# Fitting a nanobody to thiamine-phosphate synthase

The site considered here on thiamine-phosphate synthase, from a Clostridia bacterium, poses a mixed chemical problem. Its strands present nonpolar side chains right beside charged ones, and the surrounding loops expose polar backbone. A nanobody covering this surface displaces water from all of them, and has to offer each something in return.

Nothing here has been assayed: the structures and all effects on binding are a model's predictions.

Target sequence: MKHSLYFIVSSDFMRNKPLSQVVKEAVAGGVDMIQLREKCLPARRVYELAVELKEALKCSASRLLINDRVDIALAVGADGVHLAQDGLPVGTVRRMVGHAMLIGVSTHSLEEVLQAEDEGADYVLFSPIFPTTCKPGAEPKGVKSLEEIYRKVNIPVIPLGGINKNTLPEITRCGVTNAAVMSALLTAEDPKQAAAELKAILTEEDT

Starting nanobody: DVQLQASGGGSVQAGGSLRLSCVASQNVEDFLSVGWYRQVPGSQRERVALIVFSLISYAGSVEGRFTISRDNAKNSIYLQMNNLKPEDSAVYYCRARDEGIYWGQGTQVTVSS

Here is the predicted structure of the unmutated complex.
């Protein structure tokens, strides 16, 4: 059974460590996918960071995705691009990037998930599952909603929002084999160890 | 230039099992995605199981009964089908994607009640 740990990164949370170092440590702990999410930096800065991350991942099997910036994803040869609901349409991005690049979409309802699938997305993030400060005013969807969506669509659904070592077991109990995290790894004192703990929970067999 | 060879279809009674195999002409971990599709005459091909990088997805109608896997040493993609139902009768196709999209030939699965 494949089990994926998806790590969303932003320099907004960095204090004393380069983002590339955090990412390398997290990958050594078992992170499979990295999304670079920068909403407040100039394009030059986002590009430079994407280059740094691409180089940091060079000898690993981990995949790099760029949030929103299709141009930067193409320029650095990223493995994929990730789109918000107010981003470019999936079909438009597919024509720009072709079949060799993944397209993921952020979703917050069954309707949005079904639309992303219909438009040809390769995967979706579904959020928020648990309470989180990252999306003010949003009600948590809960694991029951996640389970219903997971069974209704034929593309991968990756839960996000309030996921950490304490909440992840509720997700795996439903048979969901993937999870996305942001602050659980970005704020960890030891990103490698934190990632390994999450990966171990994902890879436990359901008894 | 990419070749996929599907096999393992056959006839089985309801409740039975089959294992489909798809041998690729290259290492299967080099593909962005691999999967199994099925088609009933008069219908479009439908997605049954998909691996995208390390992400796995199943059609709701086969969840818990079918398992997709790959064996990179054998350049192979598998579909283990358990607790088969008459509704699972179809021609099954394997599919791989990198910069192109590649299909194997079909293998017939027939489930009798």
């Amino acid at each position: 059974m494949k089990h994926s740990l998806y790590f969303i990164v932003s320099s907004d949370f960095m204090r004393n460590k380069p983002l590339s170092q955090v990412v390398k440590e997290a990958v050594a702990g078992g992170v499979d996918m990295i999304q670079l999410r920068e909403k407040c930096l100039p394009a030059r800065r986002v590009y430079e960071l994407a280059v740094e991350l691409k180089e940091a991942l060079k000898c690993s099997a981990s995949r790099l995705l760029i949030n929103d910036r299709v141009d930067i994803a193409l320029a650095v040869g990223a493995d994929g691009v990730h789109l918000a609901q107010d981003g470019l349409p999936v079909g438009t991005v597919r024509r720009m990037v072709g079949h060799a690049m993944l397209i993921g979409v952020s979703t917050h309802s069954l309707e949005e998930v079904l639309q992303a699938e219909d438009e040809g997305a390769d995967y979706v993030l579904f959020s928020p599952i648990f309470p989180t400060t990252c999306k003010p005013g949003a009600e948590p969807k809960g694991v029951k909603s996640l389970e219903e969506i997971y069974r209704k669509v034929n593309i991968p659904v990756i839960p996000l929002g309030g996921i950490n070592k304490n909440t992840l077991p509720e997700i795996t109990r439903c048979g969901v084999t993937n999870a996305a995290v942001m602050s659980a790894l970005l704020t960890a004192e030891d990103p490698k160890q934190a990632a390994a703990e999450l990966k171990a929970i994902l890879t436990e067999e359901d008894t | 230039d990419v070749q996929l060879q599907a096999s393992g279809g056959g006839s089985v009674q309801a409740g039975g099992s089959l294992r489909l195999s798809c041998v690729a002409s290259q290492n299967v971990e080099d593909f962005l995605s691999v999967g199994w599709y099925r088609q009933v005459p008069g219908s479009q091909r439908e997605r049954v199981a998909l691996i995208v990088f390390s992400l796995i997805s199943y059609a709701g109608s086969v969840e818990g009964r079918f398992t997709i896997s790959r064996d990179n040493a054998k350049n192979s993609i598998y579909l283990q089908m358990n607790n088969l139902k008459p509704e699972d009768s179809a021609v099954y196709y394997c599919r791989a994607r990198d910069e192109g999209i590649y299909w194997g030939q079909g293998t017939q699965v027939t489930v009798s009640s």

Each design is made from, and compared with, the best one so far, called the reference. The starting nanobody is the first reference, and replacements are always in the nanobody.

## V52->I

V52, in the nanobody's CDR2 loop, rests against target L102. Our model suggests that isoleucine here has little effect on recognition of the target, so the reference stays.

I52 keeps that contact and reaches target D122, while nanobody I56 leaves target M1. There seems to be room for an extra carbon, but little reward.

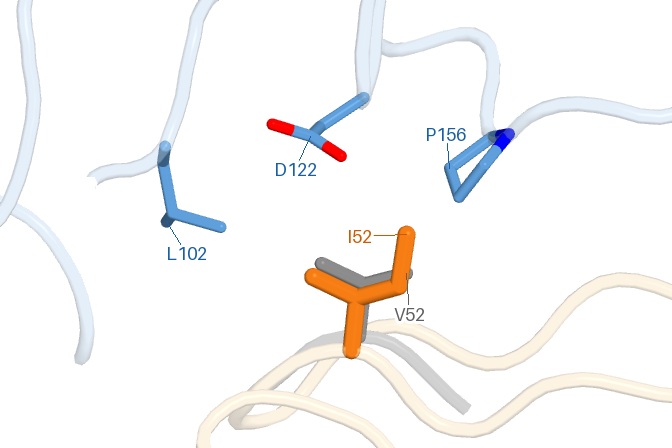
V52->I near target L102, D122 and P156, with the old side chain gray, the new one orange and target residues blue. Only one of the repeated predictions is pictured each time, with dashes for its possible hydrogen bonds; the text counts only contacts that most of the models share.

## V52->I + F53->Y

The same replacement beside target L102 is paired with one at F53, whose ring lies against target M33, R63, D79 and L102. The predicted result for binding is a large loss relative to the reference.

The model cannot place this variant reliably. Since I52 alone is tolerated, the added hydroxyl appears troublesome in this combination, though the contacts do not say why.

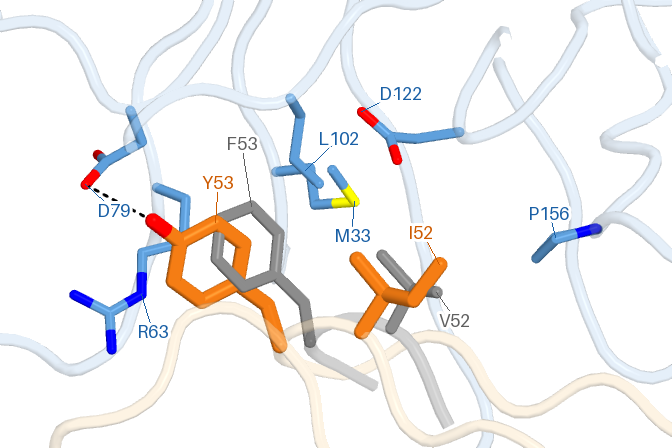
V52->I + F53->Y with target M33, R63, D79, L102, D122 and P156.

## I56->V + S57->G

Further along CDR2, I56 touches target M1, while S57 hydrogen-bonds to the backbone of target N154 and sits against I155 and P156. Our model estimates that shortening both leaves binding about the same, and neither replacement is kept.

V56 meets target K2, and G57 only grazes the serine's former partners. Framework R47 of the nanobody gains a backbone hydrogen bond to target N154, which may offset the one lost.

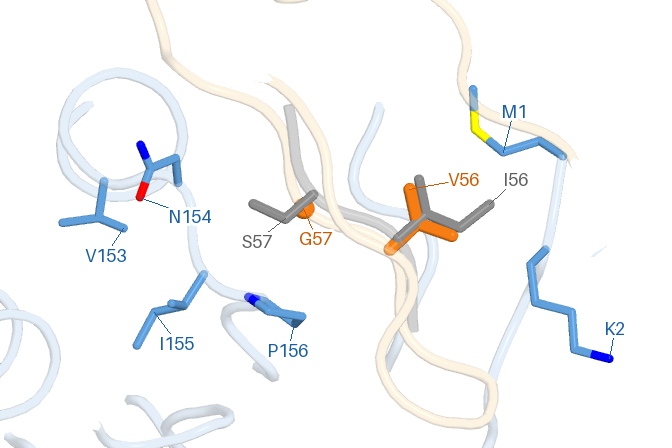
I56->V + S57->G beside target M1, K2 and V153 through P156.

## L32->M + S54->R

L32 in CDR1 covers target A100, M101 and L102. S54 in CDR2 touches target K2 and hydrogen-bonds to target S4 through both backbone and side chain. The model suggests that the pair hinders recognition.

No dependable bound structure emerges. Arginine could be too large, or too positive beside a lysine, but its effect cannot be separated from the methionine's.

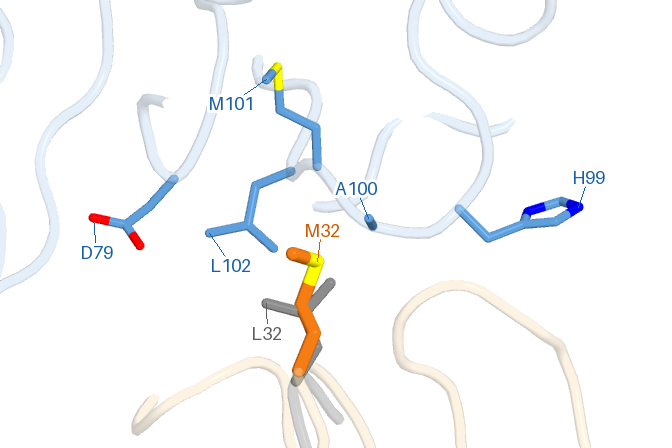
L32->M with target D79 and H99 through L102.

## L55->A

L55 in CDR2 nestles among target M33, Y123, P156, I158 and N178. With alanine in its place, computed binding falls far below that of the reference.

The model no longer settles on a binding position. A lone methyl group probably leaves much of this largely nonpolar patch unfilled.

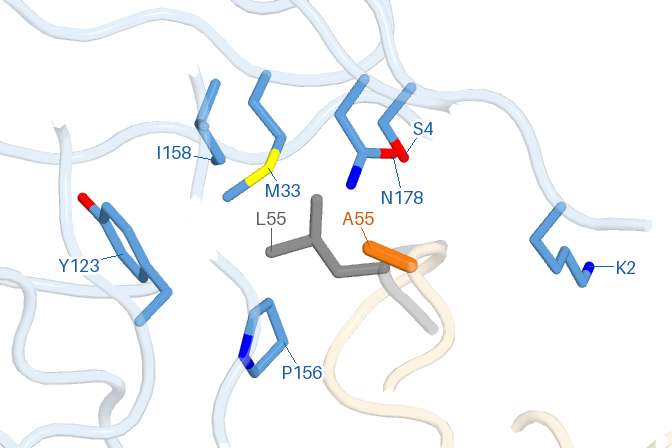
L55->A, laid onto the reference's pose, among target M33, Y123, P156, I158 and N178.

## S57->D + D98->A

S57 hydrogen-bonds to the backbone of target N154, while D98 in CDR3 only brushes target H99 and A100. Our model estimates that these replacements greatly diminish binding.

The new contacts are uncertain. Aspartate may pay a high price for shedding water beside target I155 and P156, although the alanine could also contribute.

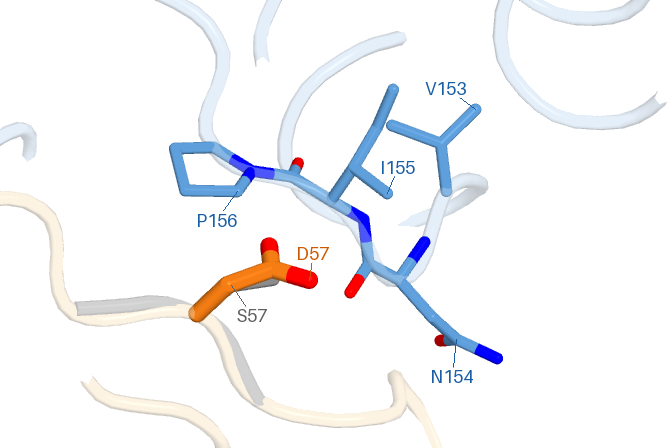
S57->D, overlaid on the reference's pose, beside target V153 through P156.

## F53->V + R97->P

F53 spans target M33, R63, D79 and L102. R97 in CDR3 forms a salt bridge with target D122 and a hydrogen bond to the backbone of target H99, though it lies near the like-charged target R94. The prediction is that this pair severely hinders recognition.

The complex is too uncertain to inspect. Valine lacks the ring's reach, and proline cannot supply arginine's charge or hydrogen bonds, so either could be responsible.

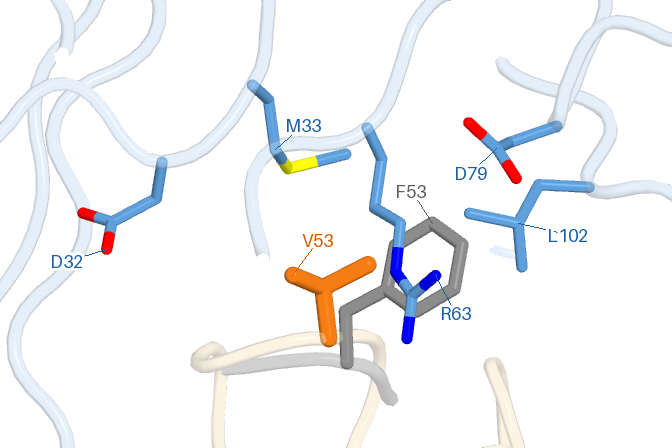
F53->V with target D32, M33, R63, D79 and L102.

## L55->Y + S57->Y + R97->S + E99->G

In CDR2, L55 occupies the patch around target Y123, and S57 bonds to target N154. In CDR3, R97 pairs with target D122, and E99 touches target A100. Modelled binding shows a large loss against the reference.

No reliable placement is found. Two bulky rings may crowd CDR2 just as CDR3 gives up its salt bridge, but no single replacement can be blamed.

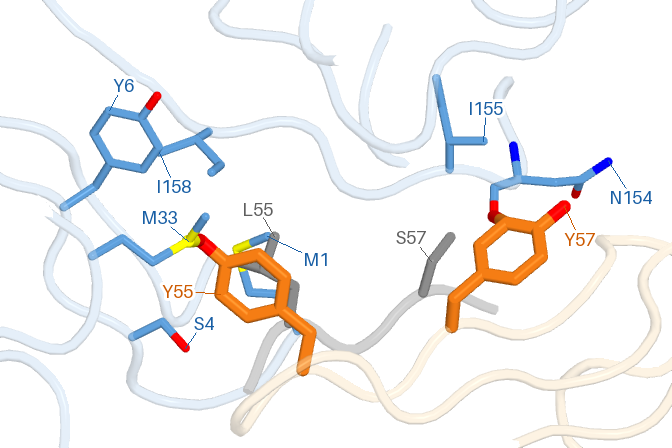
L55->Y + S57->Y near target S4, Y6, M33, N154, I155 and I158.

## E99->M

E99 leans on target A100. Our model estimates that methionine here diminishes binding.

M99 still touches that alanine, but nanobody L32 loses contact with target L102. A small shift across the interface may be the cost, since the local contact explains little.

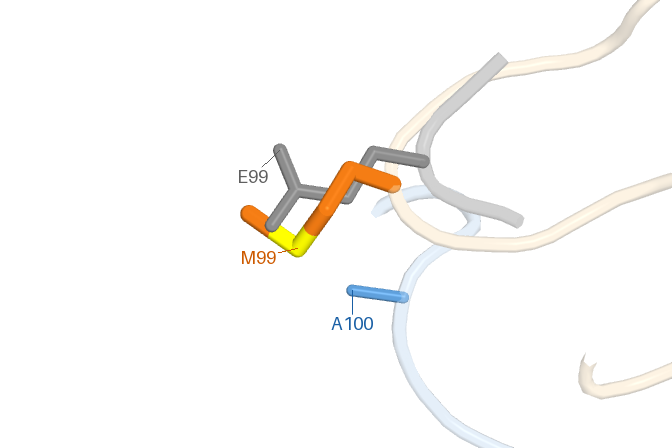
E99->M beside target A100.

## F53->Y + S57->A

The reference is still the starting nanobody, with F53 against target M33, R63, D79 and L102, and S57 bonded to the backbone of target N154. Our model suggests that this pair enhances recognition, and the design becomes the reference.

Y53 hydrogen-bonds to the backbone of target D32 and A61 and lies against D32, M33 and R63. A57 fits against target N154, I155 and P156. Nanobody R47 gains a backbone hydrogen bond to target N154, while I56 leaves target M1.

Finding partners for the tyrosine hydroxyl plausibly helps, but neither replacement is tested alone. The same tyrosine fares badly alongside I52 and S57, so its value seems to depend on its neighbours.

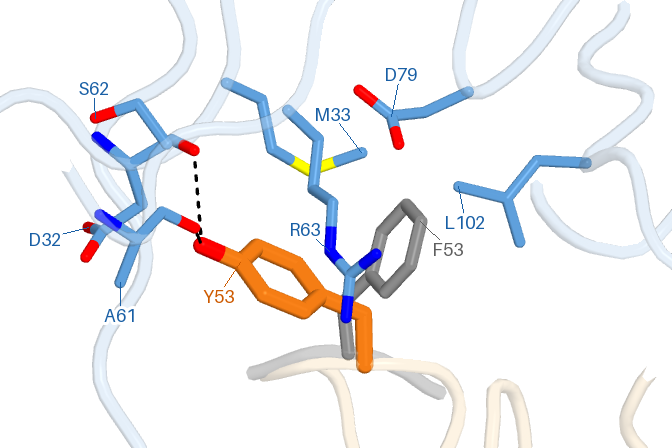
F53->Y among target D32, M33, A61, R63, D79 and L102.

## L32->V + V52->I + Y53->W + D98->N

In the new reference, L32 covers target A100 through L102, V52 touches target P156, and Y53 bonds to target D32 and A61. D98 shares a backbone-to-backbone hydrogen bond with target A100. The predicted result is a gain in binding, and all four replacements are carried forward.

W53 trades the tyrosine's hydrogen bonds for contact with target M33, R63, L65, D79 and L102. I52 meets target L102 and D122, V32 retains target A100 and L102, and N98 preserves the backbone bond. Nanobody S54 also reaches target D32. The broad indole ring and its neighbours may cover the area around target L102 more snugly, though credit belongs to the set.

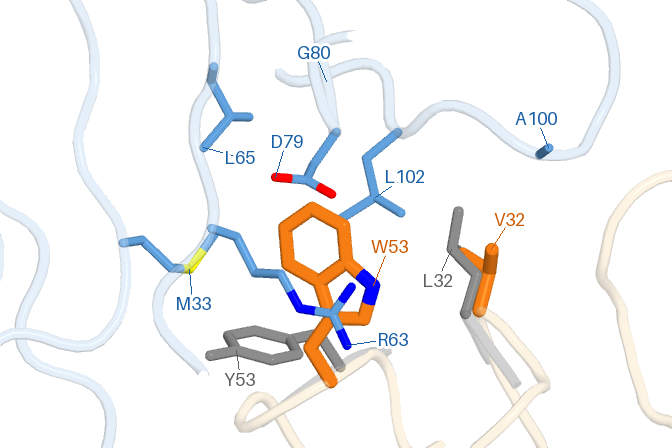
Y53->W + L32->V with target M33, R63, L65, D79, A100 and L102.

## V34->T

V34 in CDR1 makes no lasting contact with the target. Our model estimates that threonine leaves binding essentially unchanged, so the reference stands.

T34 also stays clear of the target, which probably explains the indifference. Framework R70 of the nanobody is no longer near the like-charged target K2, without evident benefit.

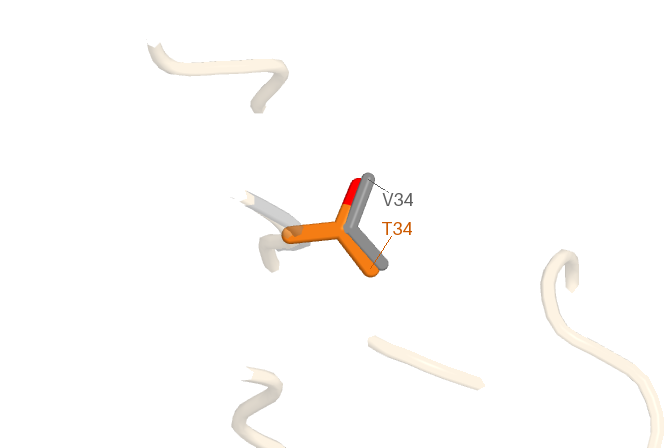
V34->T, with no target residue close enough to draw.

## L50->M + L55->P + I56->F + A59->Y

All four positions are in CDR2. L55 sits among target M33, Y123, P156 and I158, I56 touches target K2, and L50 and A59 skim the surface near target N154. The model suggests that this set strongly hinders recognition.

It yields no trustworthy complex. Proline removes leucine's reach and constrains the backbone, making it a plausible but unproven cause.

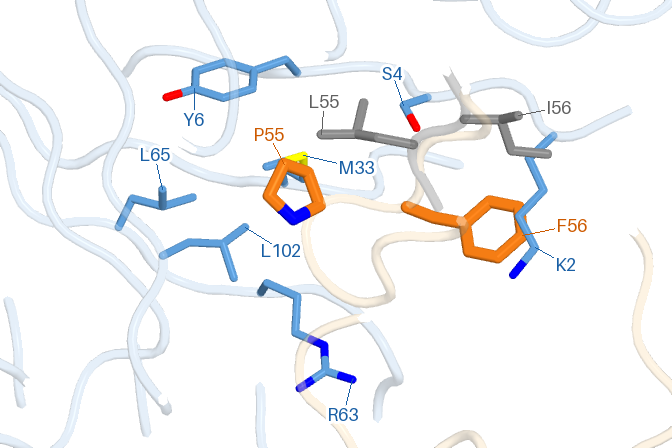
L55->P + I56->F, superimposed on the reference's pose, near target K2, S4, M33, R63 and L102.

## I51->W

I51 lies in CDR2 but has no consistent partner on the target. With tryptophan here, computed binding shows a gain, and this design becomes the reference.

W51 reaches target K2, and nanobody L50 now settles against target I155. An aromatic face suits a lysine's long chain and positive charge, which may explain the gain. Nanobody R70 also ends up away from target K2, but that happens with V34->T too and seems insufficient by itself.

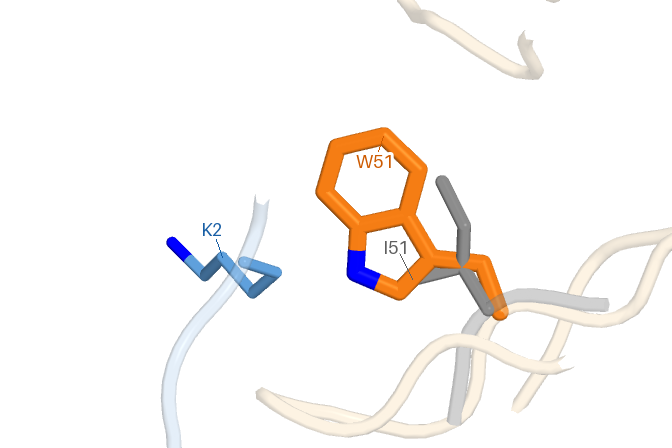
I51->W beside target K2.

## L50->F + I52->W + W53->K + L55->V

L50 touches target I155, and I52 meets target L102 and D122. W53 and L55 cover adjoining patches that share target M33. Our model estimates that replacing all four sharply diminishes binding.

The variant has no well-defined docking position. Added bulk at 50 and 52, a charge in place of the indole and a shorter side chain at 55 could each disturb the fit.

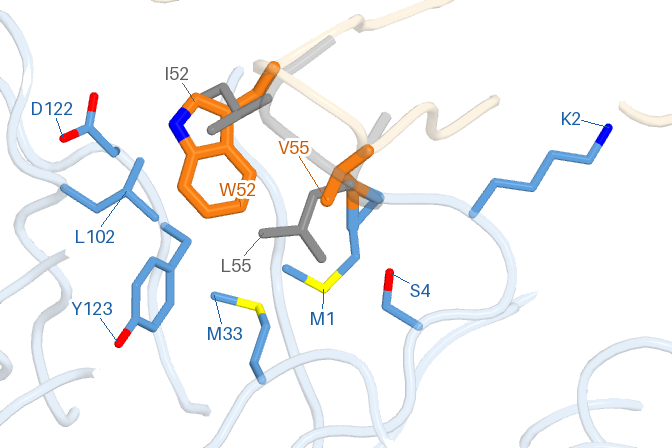
L55->V + I52->W with target K2, S4, M33, L102, D122 and Y123.

## L55->R

L55 contacts target M33, Y123, P156 and I158. Our model suggests that arginine here greatly hinders recognition.

No bound arrangement is predicted with confidence. A long, charged side chain probably suits this patch poorly, since none of these neighbours can balance its charge.

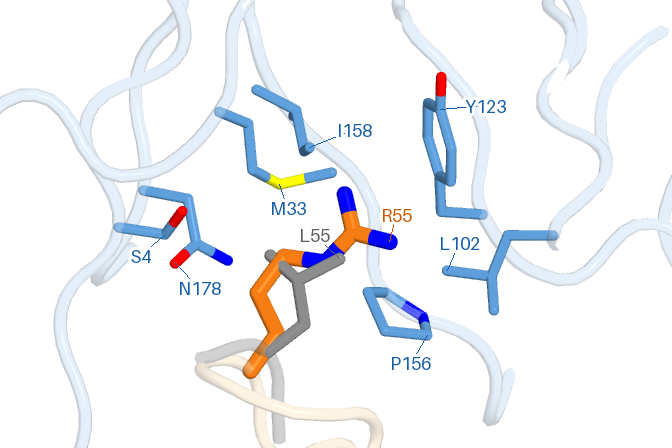
L55->R, laid onto the reference's pose, among target M33, Y123, P156, I158 and N178.

## I52->V + S54->A + L55->F + Y58->H

I52 meets target L102 and D122, while S54 touches target K2 and D32 and hydrogen-bonds to S4. L55 sits against target Y123 and its neighbours, and Y58, also in CDR2, grazes target V153 and N154. The predicted result is a large loss of binding.

V52 touches target P156 instead, and A54 holds target S4 only through its own backbone. F55 contacts target S4, M33, P156, I158 and N178 but misses Y123. H58 remains peripheral, and nanobody W53 loses target D79. The missing hydroxyl and altered packing may add up, but their shares are unknown.

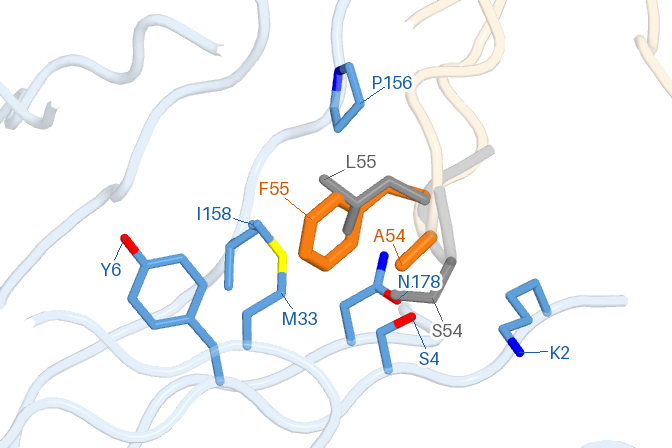
L55->F + S54->A with target K2, S4, M33, P156, I158 and N178.

## Y58->K

Y58 makes only glancing contact with target V153 and N154. Our model estimates that lysine here diminishes binding.

K58 just brushes target N154, and nanobody I52 gains target P156. However, R47 loses its hydrogen bond to the backbone of target N154, S54 loses target D32, and L55 loses target M33. The tyrosine may therefore help indirectly, by supporting the loop's position.

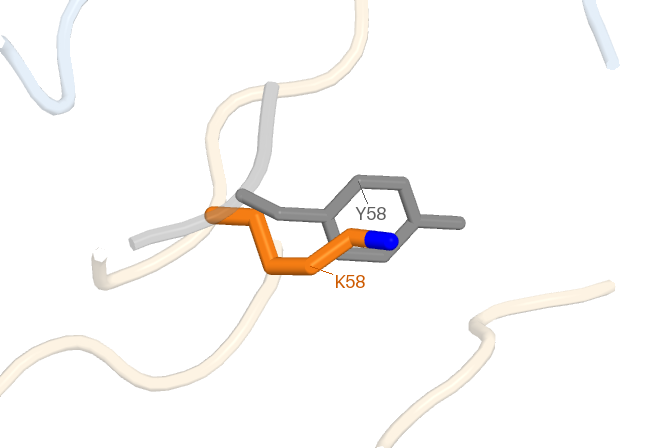
Y58->K, with no target residue near enough to be shown.

## The final design: L32->V + I51->W + V52->I + F53->W + S57->A + D98->N

The best design overall is the reference established by I51->W. It is predicted to bind far better than the starting nanobody, and the model is confident in its interface.

Final sequence: DVQLQASGGGSVQAGGSLRLSCVASQNVEDFVSVGWYRQVPGSQRERVALWIWSLIAYAGSVEGRFTISRDNAKNSIYLQMNNLKPEDSAVYYCRARNEGIYWGQGTQVTVSS

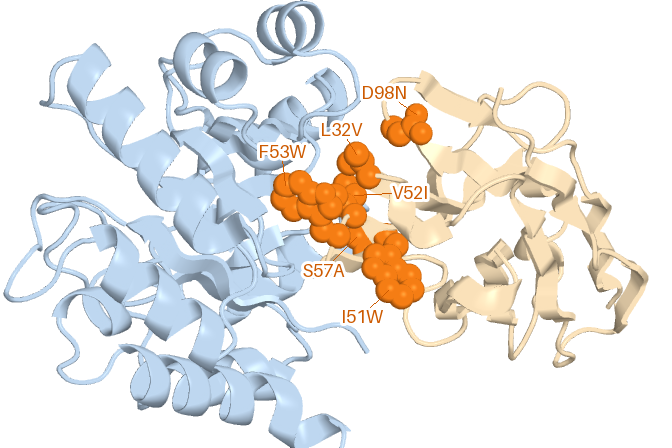
The whole final complex, with the target pale blue, the nanobody pale orange and side chains that differ from the start as orange spheres.

## What this target wants from a binder

The predictions favor an interface carried by CDR2. Leucine at 55, against target M33, Y123, P156 and I158, is the clearest preference. Alanine and arginine each cause a large predicted loss, as does every combination that replaces it.

At 53, the favored designs have a large aromatic side chain over target M33 and R63, with tryptophan also reaching L65 and L102. Branched nonpolar residues at 32 and 52 flank target L102. Tryptophan at 51, beside target K2, is the only replacement predicted to help when tested alone. Small side chains complete the loop: serine at 54 bonds to target S4, and alanine at 57 fits against target I155 and P156.

Polar contacts surround this core in the final model. Nanobody R47 hydrogen-bonds with target N154, R97 and framework E63 form salt bridges with target D122 and R151 respectively, and N98 pairs its backbone with that of target A100. None of these is tested in isolation.

The predictions argue against lysine at 58 and methionine at 99. They also disfavor bulky or charged residues at 54 and 57, and small or charged ones at 53, although that evidence comes only from combined replacements.